Side-chain changes in a minibinder against a SPOR domain-containing protein

A tryptophan on a beta strand, flanked by phenylalanines, marked the site studied here on a SPOR domain-containing protein from Pseudomonadota. All structures and effects came from computation, and none was measured experimentally.

Target sequence: MWFVFEAEYQIENGRANWNKPVPETMVWHGPFATEAQAENVVRARMWAKIDIYAHKARAVDLTVRD

Starting sequence of the 83-residue helical binder: SEEEELRKLLKKVMKAIRRIFKEELKDFKPEDIDKAADIIIAKDGDLAKALMEEYKKDPKNATATTGLATLGLTAMMEVLEQQ

Predicted complex (target, then binder):
Amino acid sequence: MWFVFEAEYQIENGRANWNKPVPETMVWHGPFATEAQAENVVRARMWAKIDIYAHKARAVDLTVRD
Amino acid sequence: SEEEELRKLLKKVMKAIRRIFKEELKDFKPEDIDKAADIIIAKDGDLAKALMEEYKKDPKNATATTGLATLGLTAMMEVLEQQ
Repeated sequence: MWFVFEAEYQIENGRANWNKPVPETMVWHGPFATEAQAENVVRARMWAKIDIYAHKARAVDLTVRD
Repeated sequence: SEEEELRKLLKKVMKAIRRIFKEELKDFKPEDIDKAADIIIAKDGDLAKALMEEYKKDPKNATATTGLATLGLTAMMEVLEQQ
């Protein structure tokens, strides 16, 4: 079960701190049946947010297993 | 008890989240998992129980899965903020 997670990240001294997502900007997209479908959405989100340096999106498999 | 069952589920979710969000959670230690679970139960316990019940009905439920993941990620980041 694939999703896209995206967030904006805090900027410290002009650099993104990739350890500190801004909670109100955290968004899930999905579900997607395949990784390829999720990766297409990652590309679209990265283009939509191209003006925001401290933004990142990624494909994630959220299947919780034993 | 229901709370013990909830703690077990939250820890499973957070272990998965810690592996998936390795960069965001690089400073989060395994021994801090109980602290994160305590935060979830104290602040969002009713929501977490409702999400667990939906997860038990259907472990592929997207709302339950992303809801639990968000609670776990947020709690783990809060633990890091307190350090």

Each variant was compared with the best design up to that point, called the parent sequence. All changes were in the binder.

1. T65I+T74V changed two threonines in helix 3: T65 lay against target M1 and L62, and T74 grazed target M26. With both introduced, predicted affinity rose, and this became the parent sequence. I65 kept the same partners, while V74 settled against M26. Replacing hydroxyls with hydrocarbon probably suited these nonpolar neighbours, though neither change was tested alone.

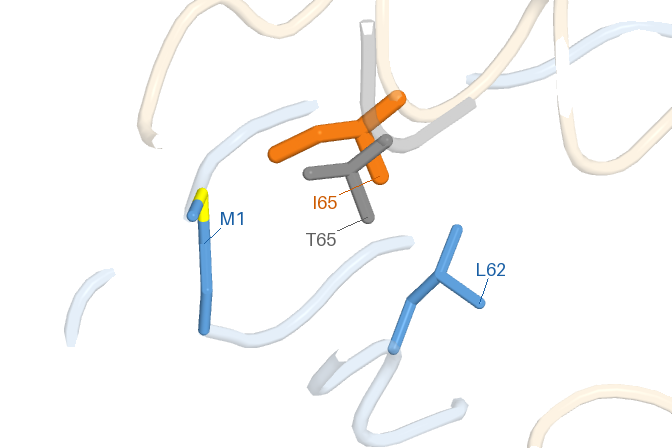
T65I is shown with the old side chain in gray, the new one in orange, and target M1 and L62 in blue. In every panel, a dashed line is a polar contact in that particular model; the text follows the consensus of the predictions, so the two can differ.

2. E24L+G72A replaced a loop glutamate that touched target N19 and formed a salt bridge with target R58, plus a helix 3 glycine with no lasting target contact. Predicted binding improved, and both changes were kept. L24 rested on target N19 and P21, while A72 stayed off the interface. Packing against proline may have outweighed the lost charge pair, and alanine may have steadied the helix.

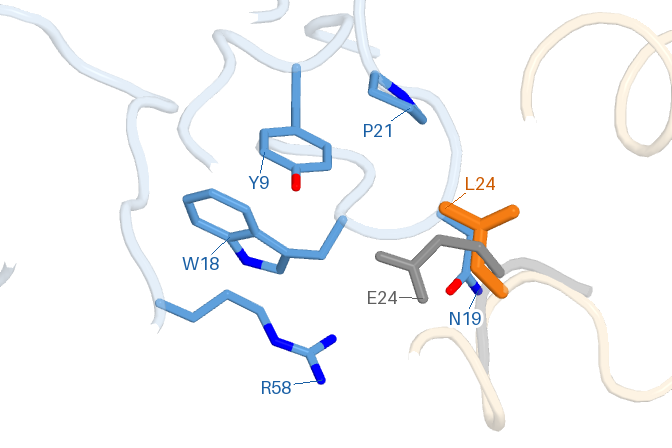
E24L is shown with target Y9, W18, N19, P21 and R58.

3. V13M+T66F altered V13 in helix 1, which touched target V64, and T66 in helix 3, which lay on target F3 and W28. The variant was predicted to bind far less avidly than the parent sequence and was dropped. M13 still met V64. F66 additionally reached target H29 and G30, but binder A62 lost target F3 and P31, suggesting that the ring pushed its neighbour away.

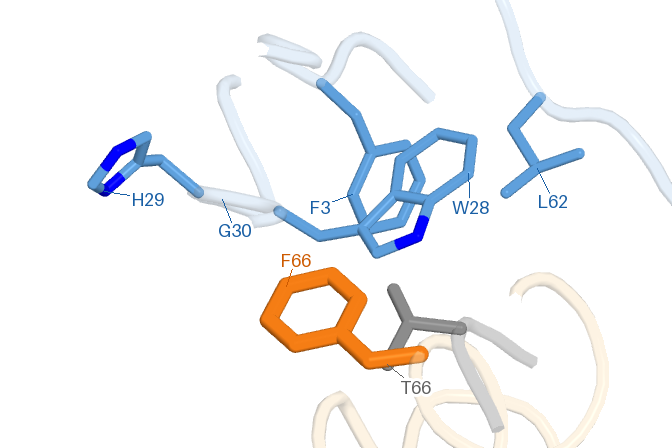
T66F is shown with target F3, W28, H29, G30 and L62.

4. I20A shortened a helix 1 residue that touched target V60 and L62 and made a backbone hydrogen bond with target R58. Our model suggested enhanced recognition, and the change was carried forward. A20 kept only the hydrogen bond, while binder F21 gained target V60 and binder I65 gained target F3. Although some packing was lost elsewhere, the smaller residue may have let the binder seat itself better.

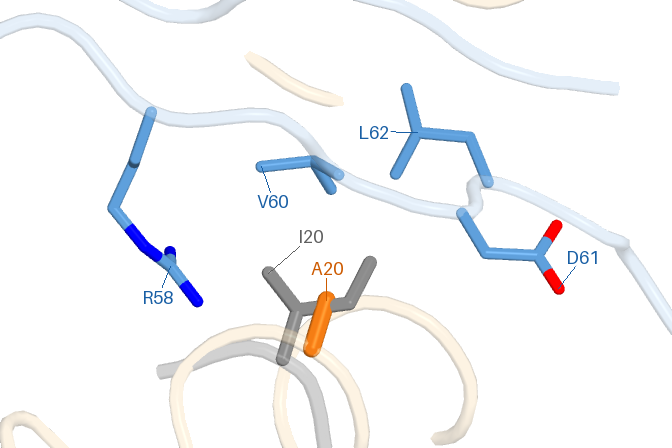
I20A is shown with target R58, V60, D61 and L62.

5. K12E+I17V changed helix 1, where K12 lay against target D66 and I17 brushed target L62. With these introduced, computed affinity held about steady, and the parent sequence was retained. E12 met target R65 instead, and V17 remained marginal. With opposite charges adjacent on the target, position 12 could perhaps find a partner with either sign.

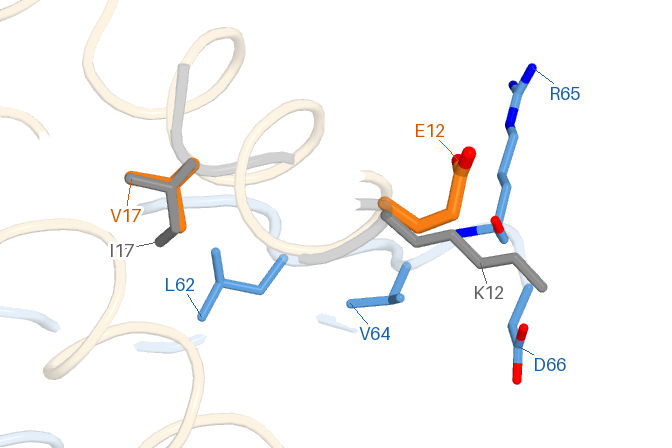
K12E+I17V is shown with target L62, V64, R65 and D66.

6. A20M+F21I changed the alanine bonded to target R58 and the loop phenylalanine that contacted target F5, W28, R58 and V60. Predicted binding was greatly weakened, and the pair was discarded. M20 touched target W2, V60 and D61 but lacked the hydrogen bond, and I21 lost F5 and W28. Crowding at position 20, lost aromatic packing at 21, or both could have been responsible.

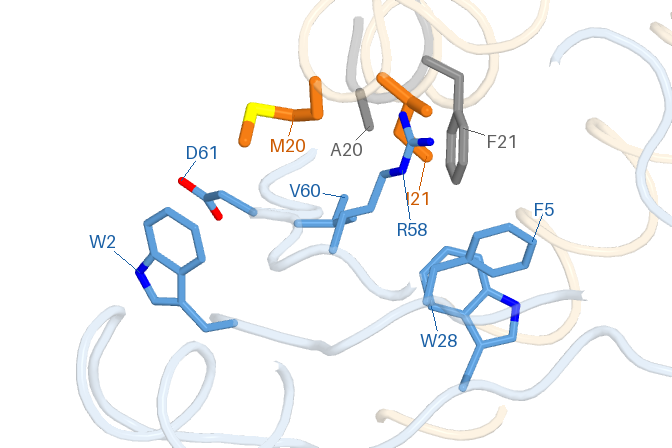
A20M+F21I is shown with target W2, F5, W28, R58, V60 and D61.

7. A62I+L73K altered helix 3, where A62 sat on target F3 and P31, and L73 on target F5 and M26. The variant was expected to bind much less avidly, so the parent sequence stood. I62 kept its partners, but K73 lost M26, and binder F21 lost target W28. Placing a charge among nonpolar groups was probably costly, and extra bulk at 62 may have contributed.

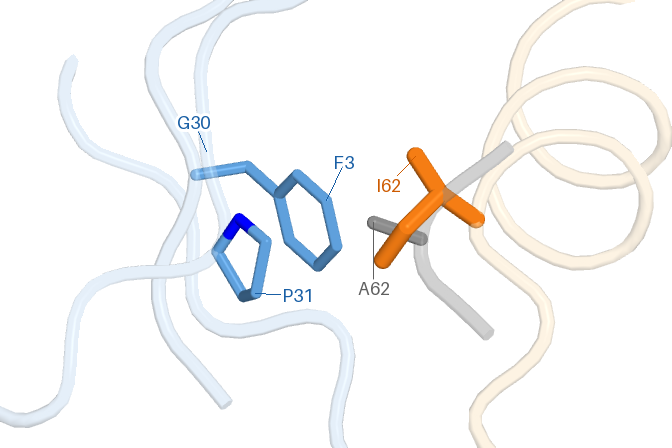
A62I is shown with target F3, G30 and P31.

8. L9F enlarged a helix 1 residue that had no consistent contact with the target. The model suggested that this hindered recognition, and it was not kept. F9 also stayed off the interface, yet binder A62 lost target P31. The effect was presumably indirect, perhaps through packing among the binder's own helices.

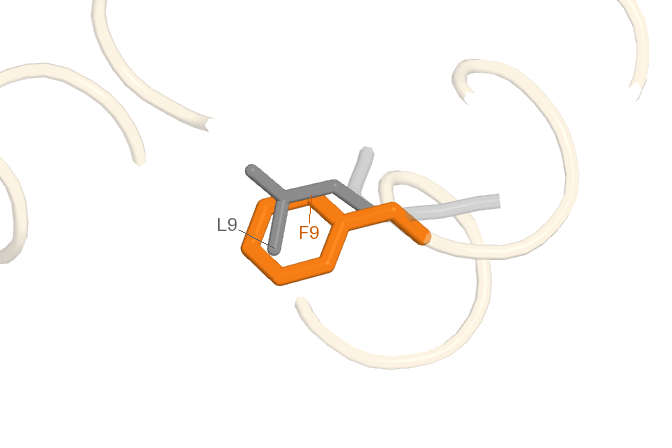
L9F is shown with no target residue near enough to draw.

9. E23D+T66L changed a loop glutamate that skimmed target N19 and the threonine on target F3 and W28. With both introduced, predicted affinity fell sharply, and neither was retained. D23 formed a salt bridge with target R58 and L66 kept its aromatic partners, but binder A20 lost its hydrogen bond and binder A69 lost W28. As in variant 3, bulk at 66 was a plausible cause, although D23 may also have drawn R58 out of place.

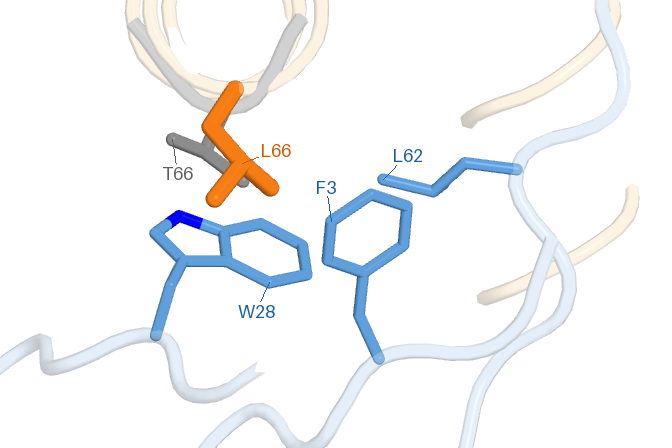
T66L is shown with target F3, W28 and L62.

10. A69W replaced a helix 3 alanine lying against target W28. When it was introduced into the parent sequence, modelled binding was severely weakened, so alanine stayed. W69 contacted target L62 and V64 instead of W28. A space that fitted a methyl group apparently could not hold an indole ring.

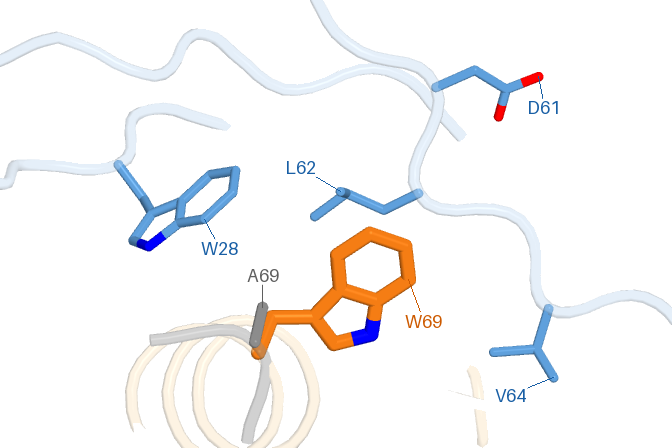
A69W is shown with target W28, D61, L62 and V64.

11. R19K changed a helix 1 arginine that hydrogen-bonded to the backbone of target T63 and lay against target R65. The variant was predicted to bind about as well as the parent sequence and was not adopted. K19 had no stable target contact, while binder V13 regained target V64. Relief of repulsion from R65 may have offset the lost bond.

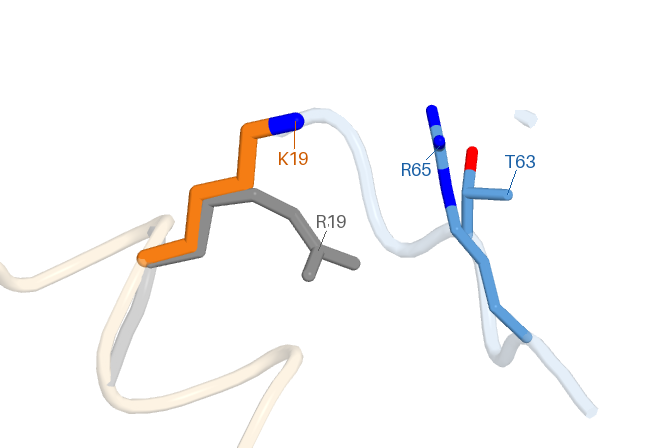
R19K is shown with target T63 and R65.

12. I17V+M77V trimmed I17, which grazed target L62, and M77 in helix 3, which rested on target P21. Our model suggested enhanced recognition, and this became the parent sequence. Both valines touched the target only lightly, but binder A16, A20 and A69 gained target V64, V60 and L62, respectively. Less bulk may have allowed a closer fit. I17V had appeared in the neutral variant 5, which pointed toward M77V without isolating it.

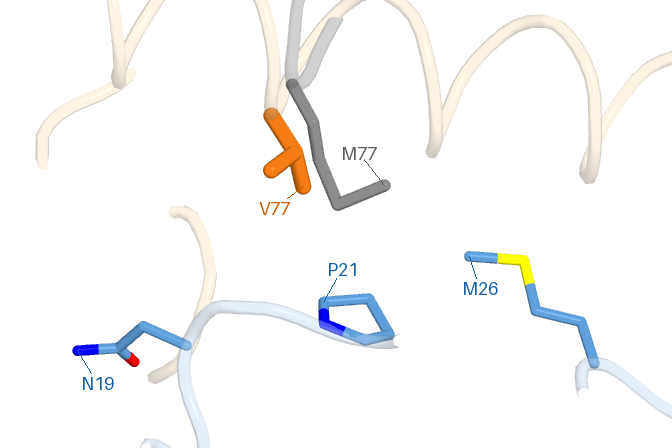
M77V is shown with target N19, P21 and M26.

13. L73T+V77T replaced the leucine on target F5 and M26 and the valine brushing target N19 and P21. With these threonines introduced, computed affinity fell steeply, and the variant was set aside. T77 lay against P21, but T73 lost F5 and scarcely reached M26. Together with variant 7, this suggested that position 73 needed a sizeable nonpolar side chain.

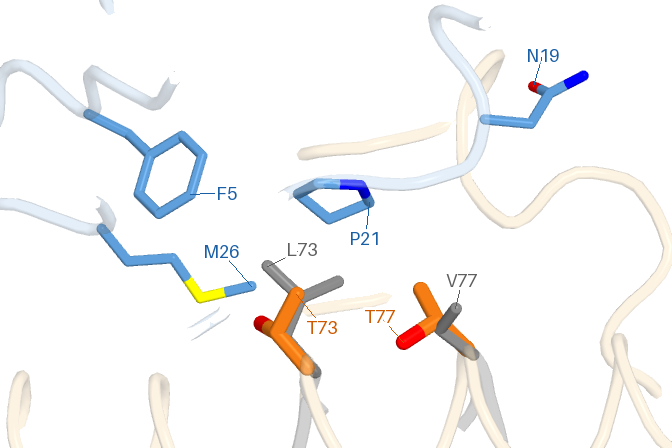
L73T+V77T is shown with target F5, N19, P21 and M26.

14. K8R+T66A changed a helix 1 lysine with no lasting target contact and the threonine on target F3 and W28. Predicted binding was weakened, and the parent sequence remained. R8 found no partner, A66 kept only W28, and binder K12 lost target D66. Alanine was probably too short at a position where leucine and phenylalanine had seemed too large.

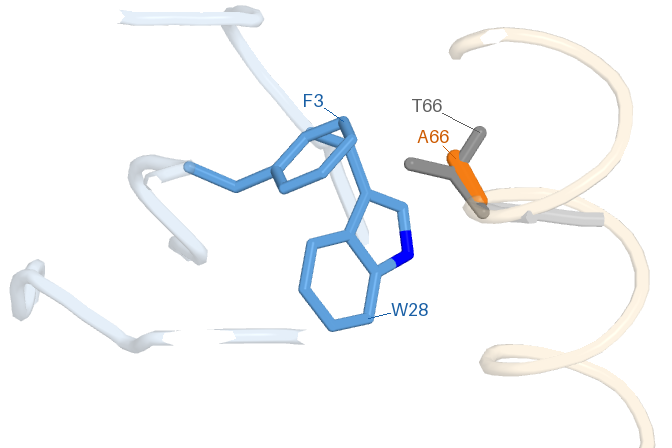
T66A is shown with target F3 and W28.

15. Y55D replaced a helix 2 tyrosine that only just reached target V64. The variant was expected to bind less avidly than the parent sequence and was rejected. D55 made no persistent contact, binder K60 and I65 lost target M1, and binder R19 lost its packing against target R65. The ring may have supported the arrangement of these interface residues.

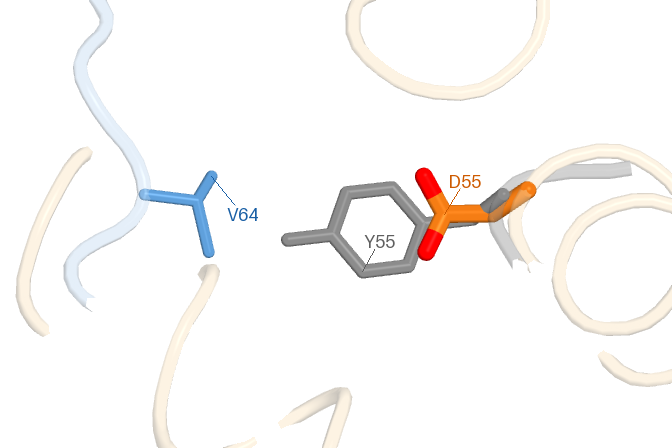
Y55D is shown with target V64.

16. L24E returned the leucine on target N19 and P21 to glutamate. The model suggested that this hindered recognition, so leucine stayed. E24 recovered the salt bridge with target R58 but gave up the packing. This isolated one half of variant 2 and supported leucine's contribution, probably because an exposed salt bridge repays little of the cost of taking charged groups from water.

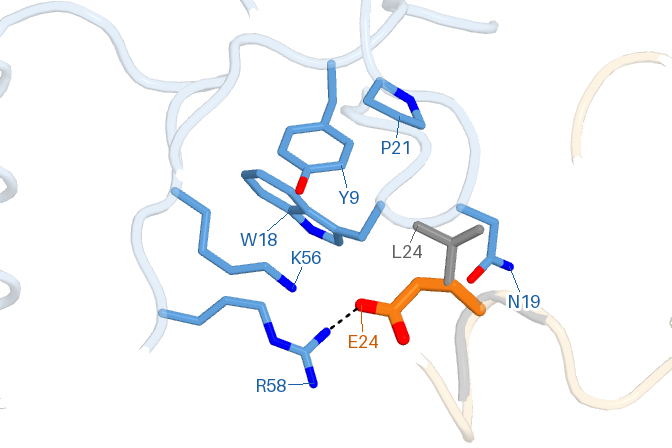
L24E is shown with target Y9, W18, N19, P21, K56 and R58.

17. K12R+K60N changed the lysine salt-bridged to target D66 and a loop lysine touching target M1. With both introduced, predicted affinity was essentially unchanged, and neither was carried forward. R12 kept the bridge, reached target V64 and hydrogen-bonded to the backbone of target R65, while N60 still met M1. Extra contacts near the target's chain end may have been too mobile to add much.

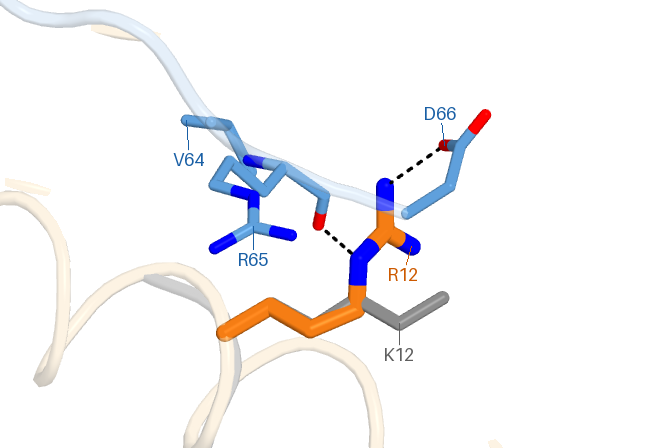
K12R is shown with target V64, R65 and D66.

18. K12F+F21S replaced the lysine paired with target D66 and the ring contacting target F5, W28, R58 and V60. Modelled binding was weakened, and the parent sequence was kept. The binder shifted on the target, with F12 against target L62, T63 and V64, and S21 touching only R58. Losing the ring at 21 was a likely cost, as in variant 6, though the shift made the two changes hard to separate.

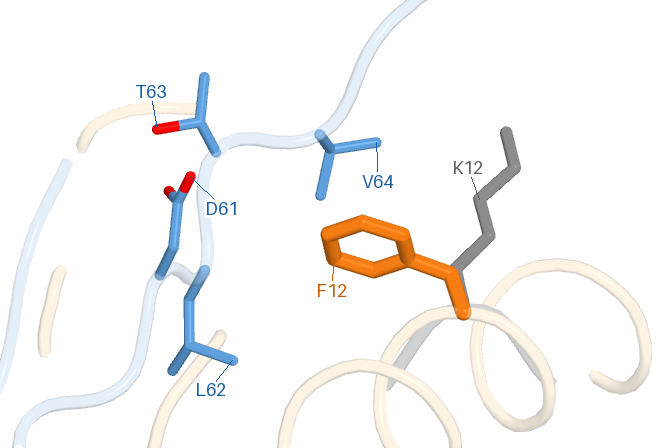
K12F is shown with target D61, L62, T63 and V64, with the old binder overlaid on the new pose.

19. A16T+A20L enlarged two helix 1 alanines: A16 touched target V64, and A20 touched target V60 and bonded to target R58. The variant was predicted to bind far less avidly and was dropped. T16 only skimmed target L62 through R65. L20 kept the backbone bond but traded V60 for L62, and binder R19 lost its hydrogen bond to target T63. Crowding along this helix face was a reasonable explanation, consistent with variants 4 and 6.

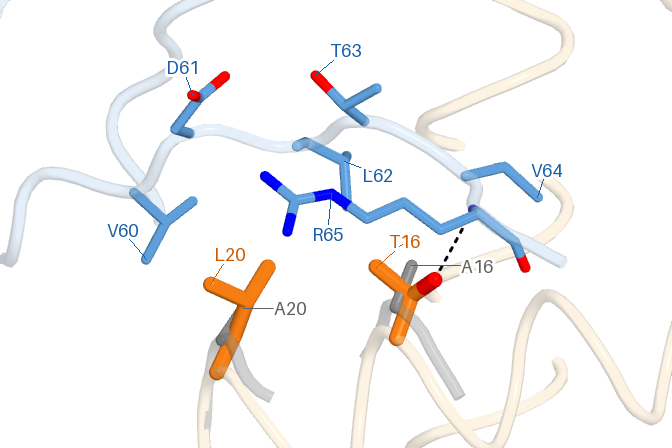
A16T+A20L is shown with target V60, D61, L62, T63, V64 and R65.

The best design overall was variant 12, which carried I17V+I20A+E24L+T65I+G72A+T74V+M77V. It was predicted to bind far better than the starting design, and its interface was modelled with confidence.

Final sequence: SEEEELRKLLKKVMKAVRRAFKELLKDFKPEDIDKAADIIIAKDGDLAKALMEEYKKDPKNATAITGLATLALVAMVEVLEQQ

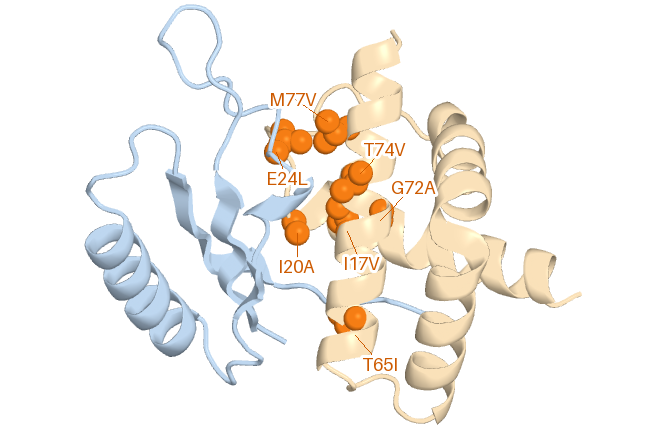
The final complex is shown with the target in pale blue, the binder in pale orange, and side chains that differ from the start as orange spheres.

The predictions favored a closely fitted, mostly nonpolar surface around target W28, F3 and F5. On the binder, this meant an aromatic ring at 21, a threonine-sized residue at 66, alanine at 69 and leucine at 73, with the unvaried T70 hydrogen-bonding to W28. Around that core, they favored alanine at 20 beside target R58 and V60, and leucine over glutamate at 24. Support for the choices at 21, 66 and 73 came only from paired changes, as did that for alanines at 16 and 62 and branched nonpolar residues at 65, 74 and 77.

Binder positions 12, 19 and 60 tolerated the polar replacements tried. The predictions argued against added bulk at 20, 66 and 69, polar residues at 73 and loss of the ring at 21. They also favored leaving L9 and Y55 in place, even though neither made much contact with the target.